# Fitting a nanobody to a DUF6894 protein

The target, a DUF6894 domain-containing protein from Methylobacterium, poses a problem of mixed chemistry. Its site combines nonpolar helix and strand surfaces with many acidic side chains, so a binder must cover hydrocarbon without stranding charged groups away from water or a partner.

Target sequence: MPRYHFHIIDGRTLLDPEGVELPDAAGARDEALRLVGEILRDPVQSVAFGSRWRLEATDSAGNLLLGLDLSLPVAAPAGG

Starting nanobody: QVQLQESGGGLVQAGGSLRLSCAAAGRTSSIIANGWFRQAPGKEREFVGTMNSGGDRTYYADSVKGRFIISRDNAKNTVYLQMNSLKPEDTAVYYCAAVARSSESSRFDRYWGQGTQVTVSS

Folding the sequences together gives this model.
């Protein structure tokens, strides 16, 4: 199976040097969405990456297959 | 495969200070962020604060902001929680947490310590 990597960029790059074997690019897209969802649901992960960050899914040659840009308000909702 | 151990809890009067420690062992180089949580009797565990592994990004719950300070010593694989101006409502079991890159996936694993009791008397 092909190997894919999921890098996080928040002003610095948190590389995924190991990657994972997935059946195809559609599988890599699904994994990227799953990873973003896990980060957003975890307050330690989400605040650690800040209010603006990007996830990049690549193949083993470094070709970009999917980029997801996240822009999160710091104190939403700040109505309190 | 990260192990966390809290220490430094105890009994303190209101207005006092305590420093908690969280020592990490195992795959410590894979840690991307550390956090502190607390659980008072009869309440759900609540977020206190977090710091990324680089030490340059922090975030605190509103109830502790300005009173609690997270710091780290990466040479010792240890994260600290300096708690100042303590109040009786800060009484809880304090847990440290770490999030680390999984060795078997592109996801992150969450690890918890066993907790340390902090009791603030009036």
């Amino acid at each position: 199976m092909p190997r894919y990597h999921f890098h996080i960029i928040d002003g610095r790059t948190l590389l995924d040097p190991e990657g994972v074997e997935l059946p195809d690019a559609a599988g890599a897209r699904d994994e990227a969405l799953r990873l973003v969802g896990e980060i957003l649901r975890d307050p330690v992960q989400s605040v650690a990456f800040g209010s603006r960050w990007r996830l990049e899914a690549t193949d083993s040659a470094g070709n970009l297959l999917l980029g997801l840009d996240l822009s999160l308000p710091v104190a939403a909702p700040a109505g309190g | 495969q990260v192990q966390l151990q809290e220490s430094g809890g105890g009994l303190v009067q209101a207005g006092g200070s305590l420093r908690l420690s969280c020592a990490a062992a195992g795959r410590t180089s894979s840690i991307i962020a550390n956090g502190w949580f607390r659980q008072a009797p009869g309440k759900e565990r609540e977020f206190v604060g977090t710091m990324n592994s680089g030490g340059d990004r922090t975030y605190y719950a509103d109830s502790v902001k300005g009173r609690f300070i997270i710091s780290r010593d990466n040479a010792k694989n240890t994260v600290y929680l300096q708690m100042n101006s303590l109040k009786p409502e800060d009484t809880a079991v304090y847990y440290c947490a770490a999030v680390a890159r999984s060795s078997e996936s592109s996801r992150f694993d969450r690890y918890w310590g066993q907790g340390t009791q902090v009791t603030v008397s009036s």

Both chains are numbered sequentially, without an antibody numbering scheme. All structures and outcomes are computed predictions, and none has been confirmed by experiment. Each mutant is made from and compared with the reference, the best design so far, initially the starting nanobody.

## 1. R57K + R101L + R110P

Together, these mutations bring a large predicted loss. In the reference, the binder's Arg57, Arg101 and Arg110 form salt bridges with target Asp10, Asp16 and Asp42, respectively. Only lysine preserves a charge, so lost ion pairing is a plausible cause, but the mutant cannot be placed reliably.

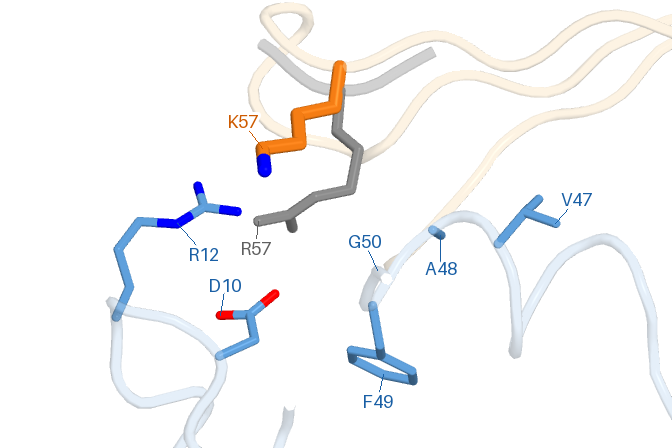
R57K overlaid on the reference pose near target Asp10 and Ala48, with the old side chain gray, the new orange and target residues blue. In every panel, a dashed line is a polar contact in that particular model; the discussion ignores those that don't recur across predictions.

## 2. V99E + E104D + R107Y

Predicted affinity is essentially unchanged, and the reference stays. Binder Tyr107 trades a salt bridge with target Glu38 for packing against Val20, Glu31 and Leu35 and a hydrogen bond to Glu31. Binder Glu99 hydrogen-bonds to target Gln45 but approaches the like-charged Asp42, while Arg57 loses its salt bridge. These effects may cancel.

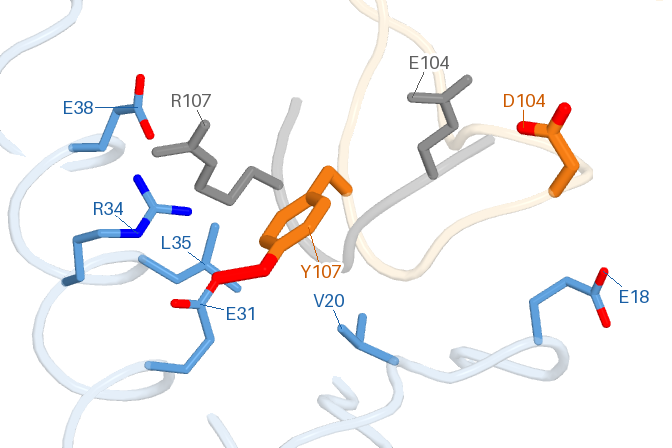
R107Y and E104D with target Glu18, Val20, Glu31 and Glu38.

## 3. N34F + N52Y + G54D

The modelled interface deteriorates sharply. Binder Asn34 only grazes target Val44, Asn52 grazes Arg12 and Ala48, and Gly54 has no steady partner. Such faint contacts do not explain the loss, and the mutant's placement is uncertain.

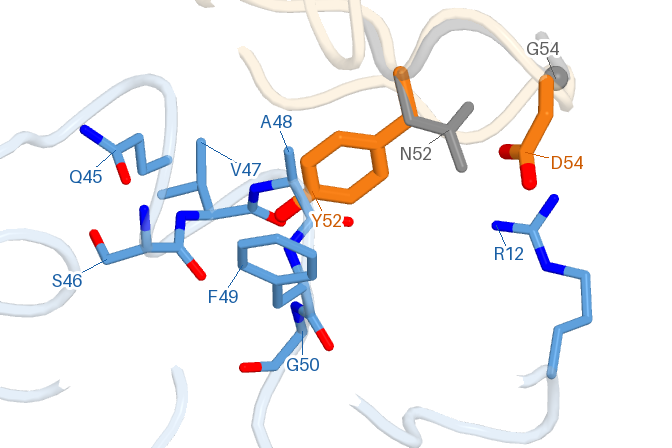
N52Y and G54D overlaid on the reference pose near target Arg12 and Ala48.

## 4. I32W + S105Y + R107Y

Predicted affinity decreases. In the reference, binder Ile32 rests against target Leu14 and Phe49, Ser105 skims Val20, and Arg107 pairs with Glu38. Three new aromatic side chains may be hard to accommodate, though no dependable structure shows this.

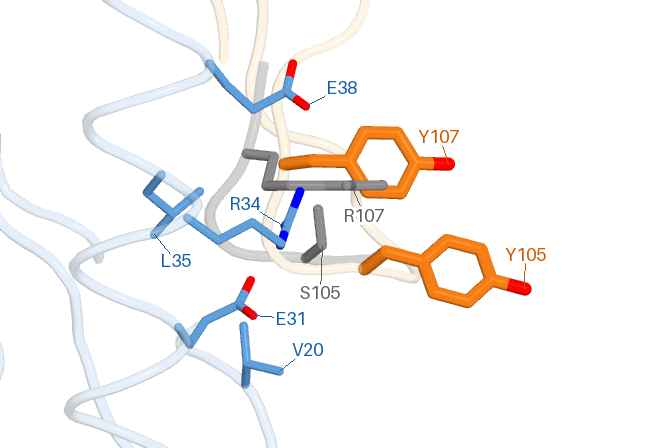
R107Y and S105Y with target Val20, Glu31 and Glu38.

## 5. N34S + S102D + F108Y

The result is a predicted loss. Binder Asn34 and Ser102 make little contact, whereas Phe108 sits among target Ile8, Leu14, Leu35, Ile39 and Gln45. Burying a hydroxyl in this mostly nonpolar pocket could be costly, but the mutation is not isolated and the new geometry is unresolved.

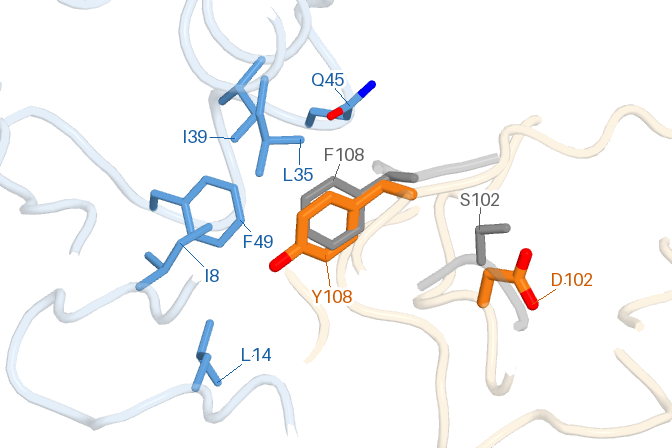
F108Y and S102D with target Ile8, Leu14, Leu35 and Ile39.

## 6. A33M + T50Y + V99S

Predicted affinity is much lower. All three binder positions face target Val44, with Thr50 also meeting Val47 and Val99 meeting Gln45. Enlarging two side chains and shrinking the third may spoil the fit against this helix, although the modelled complex is too uncertain to tell.

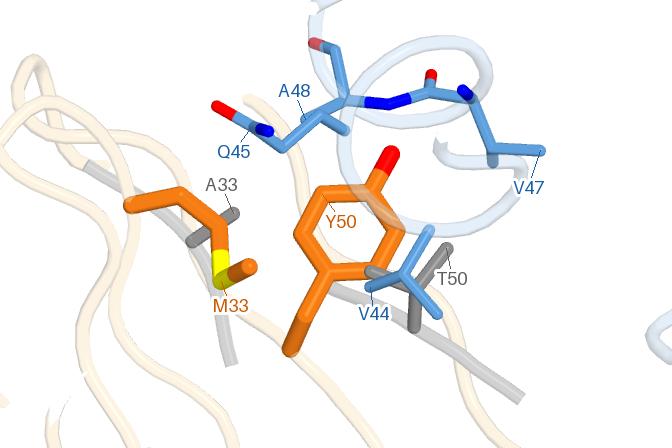
T50Y and A33M with target Val44, Val47 and Ala48.

## 7. G35L

This mutation gives a large predicted gain and is carried into the new reference. Binder Gly35, in CDR1, hardly reaches target Val44, whereas leucine packs against both Val44 and Ala48. The binder's Ala33 and Val99 also settle onto Ala48, although Val99 leaves Val44 and Thr50 draws back from Val47. Leucine probably fills a gap over the nonpolar helix face, shielding it from water.

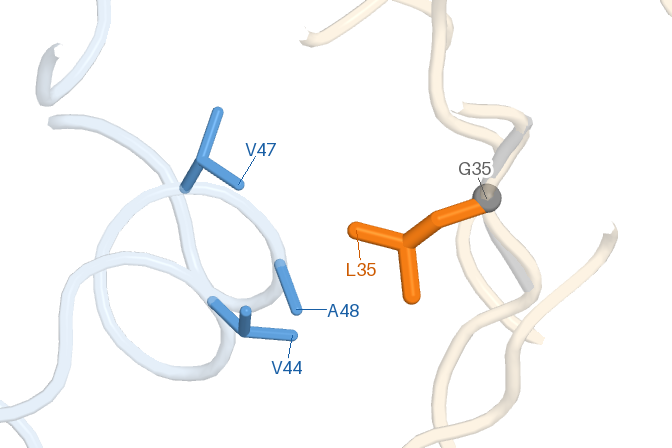
G35L with target Val44, Val47 and Ala48, the old binder overlaid on the new pose.

## 8. R101S

Predicted affinity decreases steeply. Binder Arg101, in CDR3, lies against target Asp16, forms a salt bridge with it and hydrogen-bonds to the Phe6 backbone. The mutant has no trustworthy placement, but serine is uncharged and presumably too short to span these partners.

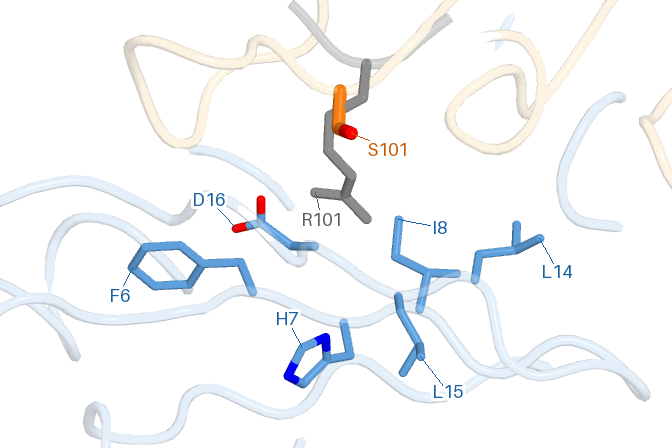
R101S with target Phe6, Leu14 and Asp16.

## 9. I32L + L35G + S103T

The modelled interface deteriorates. Returning binder position 35 to glycine gives up the packing against target Val44 and Ala48. Binder Leu32 only brushes Ala48 and Phe49, where isoleucine engaged Leu14 and Phe49, and position 103 remains marginal. Given mutant 7, the reversion is the likeliest cause.

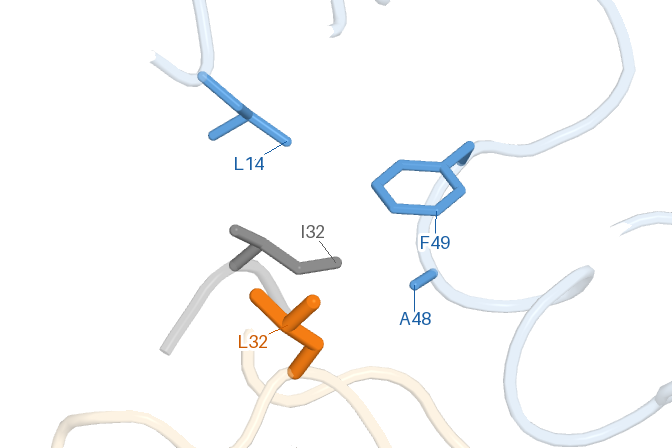
I32L with target Leu14, Ala48 and Phe49.

## 10. R101F + S102K + S103G

A large predicted loss follows, and the binding geometry becomes uncertain. Binder Ser102 and Ser103 scarcely meet target Glu18, so suspicion falls on the removal of Arg101. Phenylalanine offers neither its charge nor its hydrogen-bond donors, and a neighbouring lysine apparently cannot substitute.

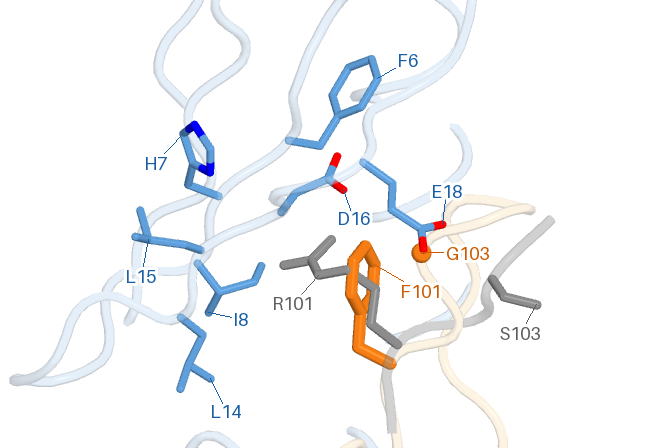
R101F and S103G with target Phe6, Asp16 and Glu18.

## 11. I32F + S105T + S106H

Predicted affinity increases, and this mutant becomes the reference. Binder Phe32 retains target Leu14 and Phe49 while extending to Ile8 and Asp10. Binder His106 keeps serine's contacts with Phe6 and Glu31, including the Glu31 hydrogen bond, and adds Val20. Thr105 finds no lasting target partner. Either ring may help by covering more surface, but their contributions cannot be separated.

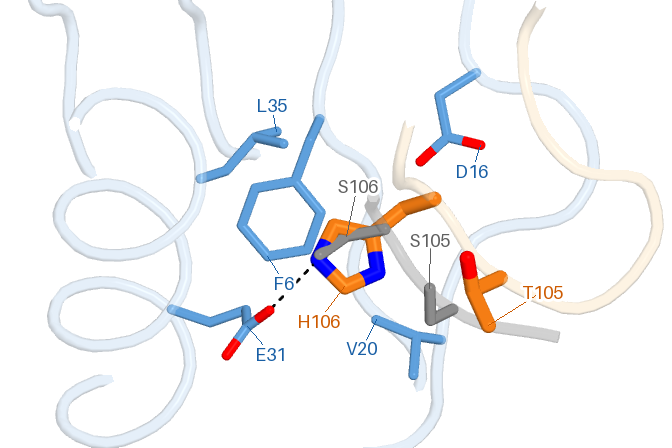
S106H and S105T with target Phe6, Val20 and Glu31.

## 12. L35V + G54S + Y59E

The modelled interface holds about level, so the reference is kept. Binder Val35 meets target Val47 instead of Val44 while retaining Ala48, and Ser54 rests against Arg12. Binder Glu59 exchanges tyrosine's Val47 packing for contact with Gly50 and hydrogen bonds to Ser51. The new polar contacts may offset the nonpolar cover given up.

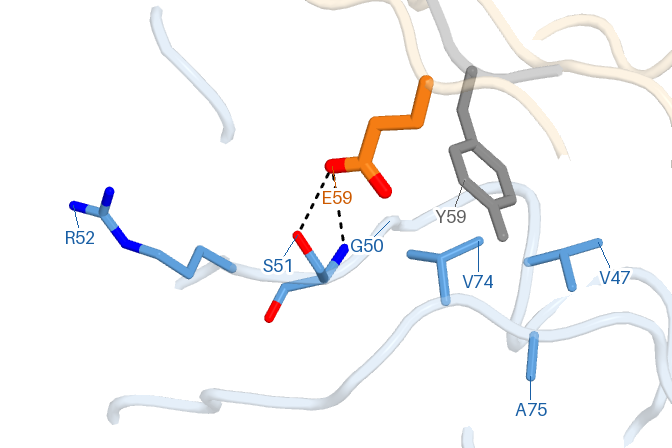
Y59E with target Val47, Gly50 and Ser51.

## 13. T50V + G54F + R57D

Predicted affinity is far lower. Binder Phe54 gains contacts with target Asp10, Arg12 and Leu14, and position 50 stays peripheral. Asp57, however, loses arginine's salt bridge to Asp10 and hydrogen bond to the Ala48 backbone, while binder Phe32 leaves Ile8 and Asp10. Charge reversal near an aspartate and competition between the two rings are both possible causes.

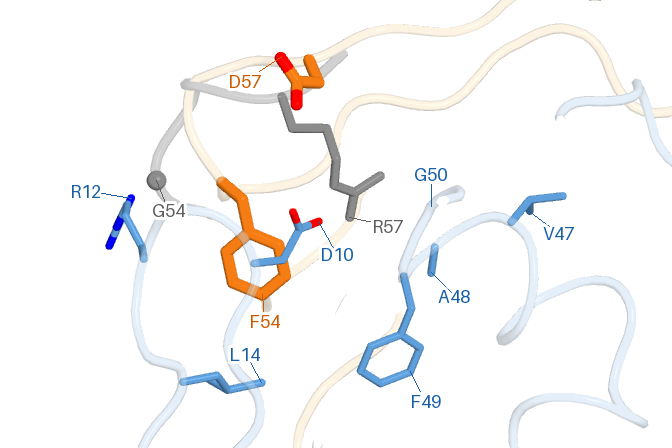
R57D and G54F with target Asp10, Arg12, Leu14 and Ala48.

## 14. R57N

On its own, this mutation produces a predicted loss. Binder Asn57 only just reaches target Asp10, forming neither the salt bridge nor the bond to the Ala48 backbone. Binder Phe108 also loses a backbone hydrogen bond to Gln45. Since even a neutral replacement costs something, arginine's reach and charge probably both matter.

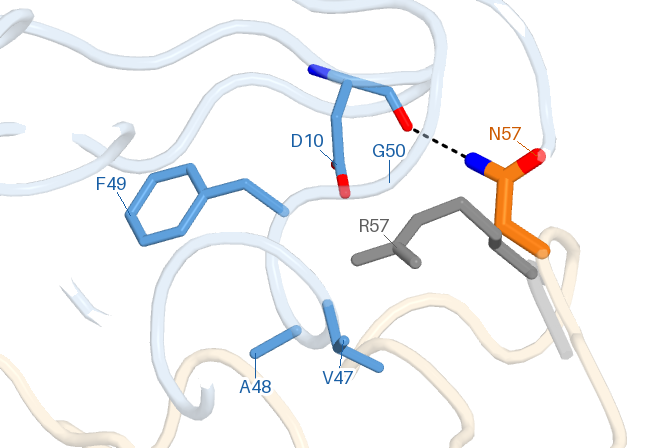
R57N with target Asp10 and Ala48.

## 15. L35F + V99I + R110H

The modelled interface deteriorates greatly. Binder Phe35 keeps leucine's partners, but Ile99 loses target Ala48, and His110 gives up the Asp42 salt bridge and Val44 packing. Histidine, shorter and mostly neutral, is probably a poor substitute for arginine here, though added bulk against the helix may contribute.

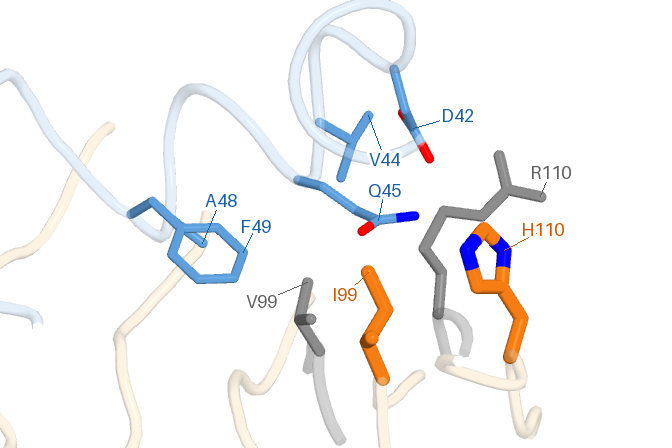
R110H and V99I with target Asp42, Val44, Gln45 and Ala48.

## 16. F32L + G54A + Y59F

Predicted affinity is higher, making this mutant the reference. Binder Phe59 keeps target Val47 and adds Val74, Ala75 and Ala76, a nonpolar stretch that may suit a ring without a hydroxyl. Binder Leu32 exchanges Asp10 for Ala48 while holding Ile8, Leu14 and Phe49, and Ala54 meets Arg12. No single mutation can take the credit. Leu32 packs more fully than in mutant 9, suggesting that its fit depends on its surroundings.

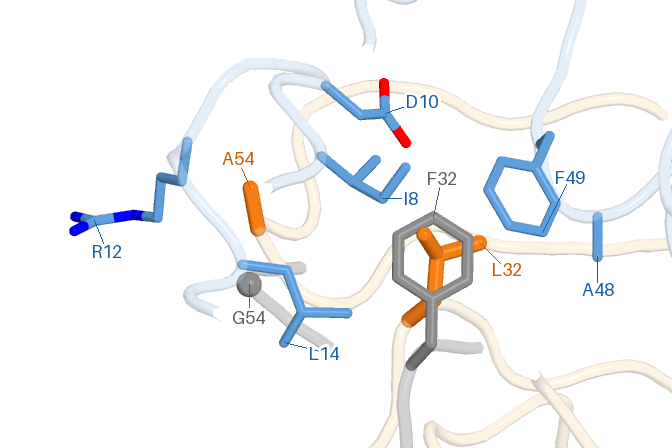
F32L and G54A with target Ile8, Arg12, Leu14 and Phe49.

## 17. L35G + R101Y + H106G

The predicted loss is large. The glycines remove binder side chains that covered target Ala48 and the patch of Phe6, Val20 and Glu31. Tyrosine replaces an arginine bonded to the target backbone at Phe6 and Leu14. Without a reliable model of the complex, the damage cannot be apportioned.

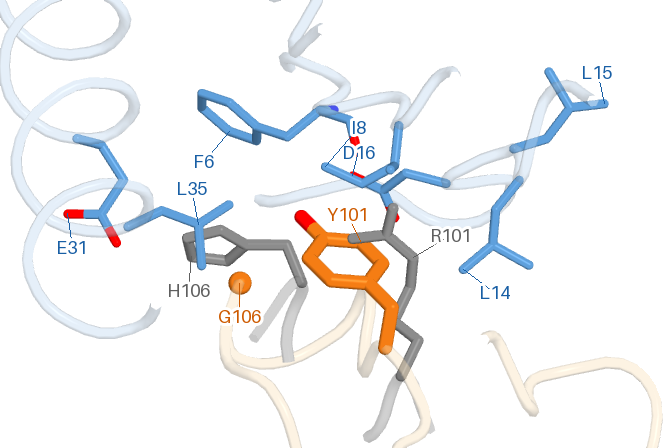
R101Y and H106G overlaid on the reference pose near target Phe6, Asp16 and Glu31.

## 18. R101Y

Predicted affinity decreases sharply with this mutation alone. Binder Tyr101 still lies against target Asp16 but makes neither backbone hydrogen bond to Phe6 or Leu14, and new contacts from the binder's His106 and Phe108 do not compensate. The reference shows no Asp16 salt bridge, so arginine's value may lie largely in donating hydrogen bonds at long reach.

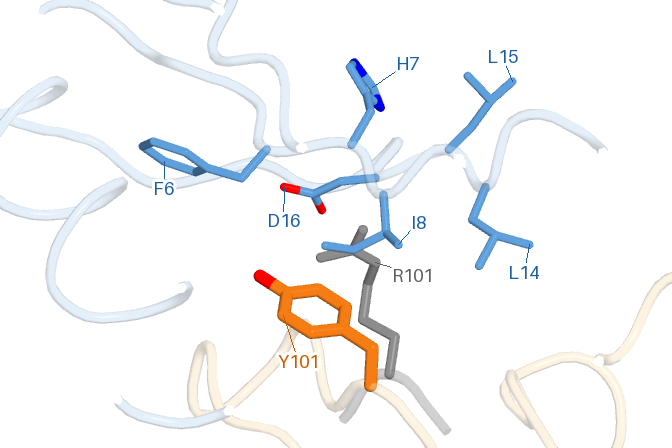
R101Y with target Phe6, Leu14 and Asp16.

## What the target wants from a binder

Mutant 16 is the best design overall, a large predicted gain over the start, from which it differs by I32L + G35L + G54A + Y59F + S105T + S106H.

Final sequence: QVQLQESGGGLVQAGGSLRLSCAAAGRTSSILANLWFRQAPGKEREFVGTMNSAGDRTFYADSVKGRFIISRDNAKNTVYLQMNSLKPEDTAVYYCAAVARSSETHRFDRYWGQGTQVTVSS

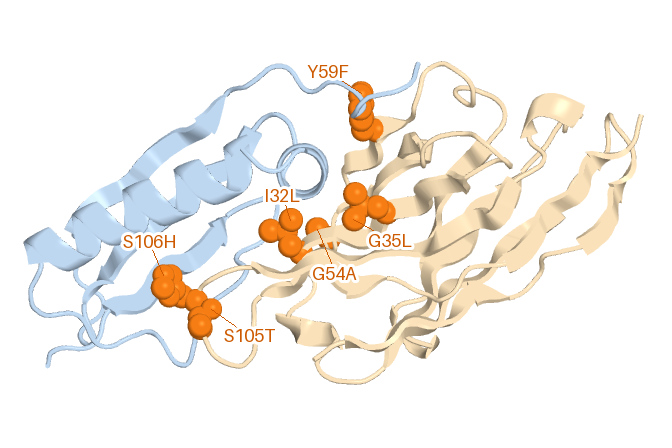
The final complex, with the target pale blue, the binder pale orange and side chains that differ from the start as orange spheres.

The predictions favor nonpolar cover for the target's helix and adjoining hydrophobic surface. The clearest case is binder Leu35 over target Ala48. Binder Leu32 and Phe108 share the patch of Ile8, Leu14 and Phe49, while Phe37 and Val99 lie along the helix. Binder Phe59, facing Val47 and Val74 to Ala76, and His106, combining packing with a hydrogen bond to Glu31, are supported only as parts of combinations.

Around this core, the predictions favor arginine: above all at binder position 101, against the target backbone beside Asp16, then at 57 opposite Asp10 and, less certainly, at 110 opposite Asp42. Binder Arg107 pairs with Glu31 and Glu38 but appears more replaceable. The changes to avoid, by these predictions, are replacing Arg101 or Arg57, leaving position 35 without a side chain, and adding several bulky residues at once against the helix.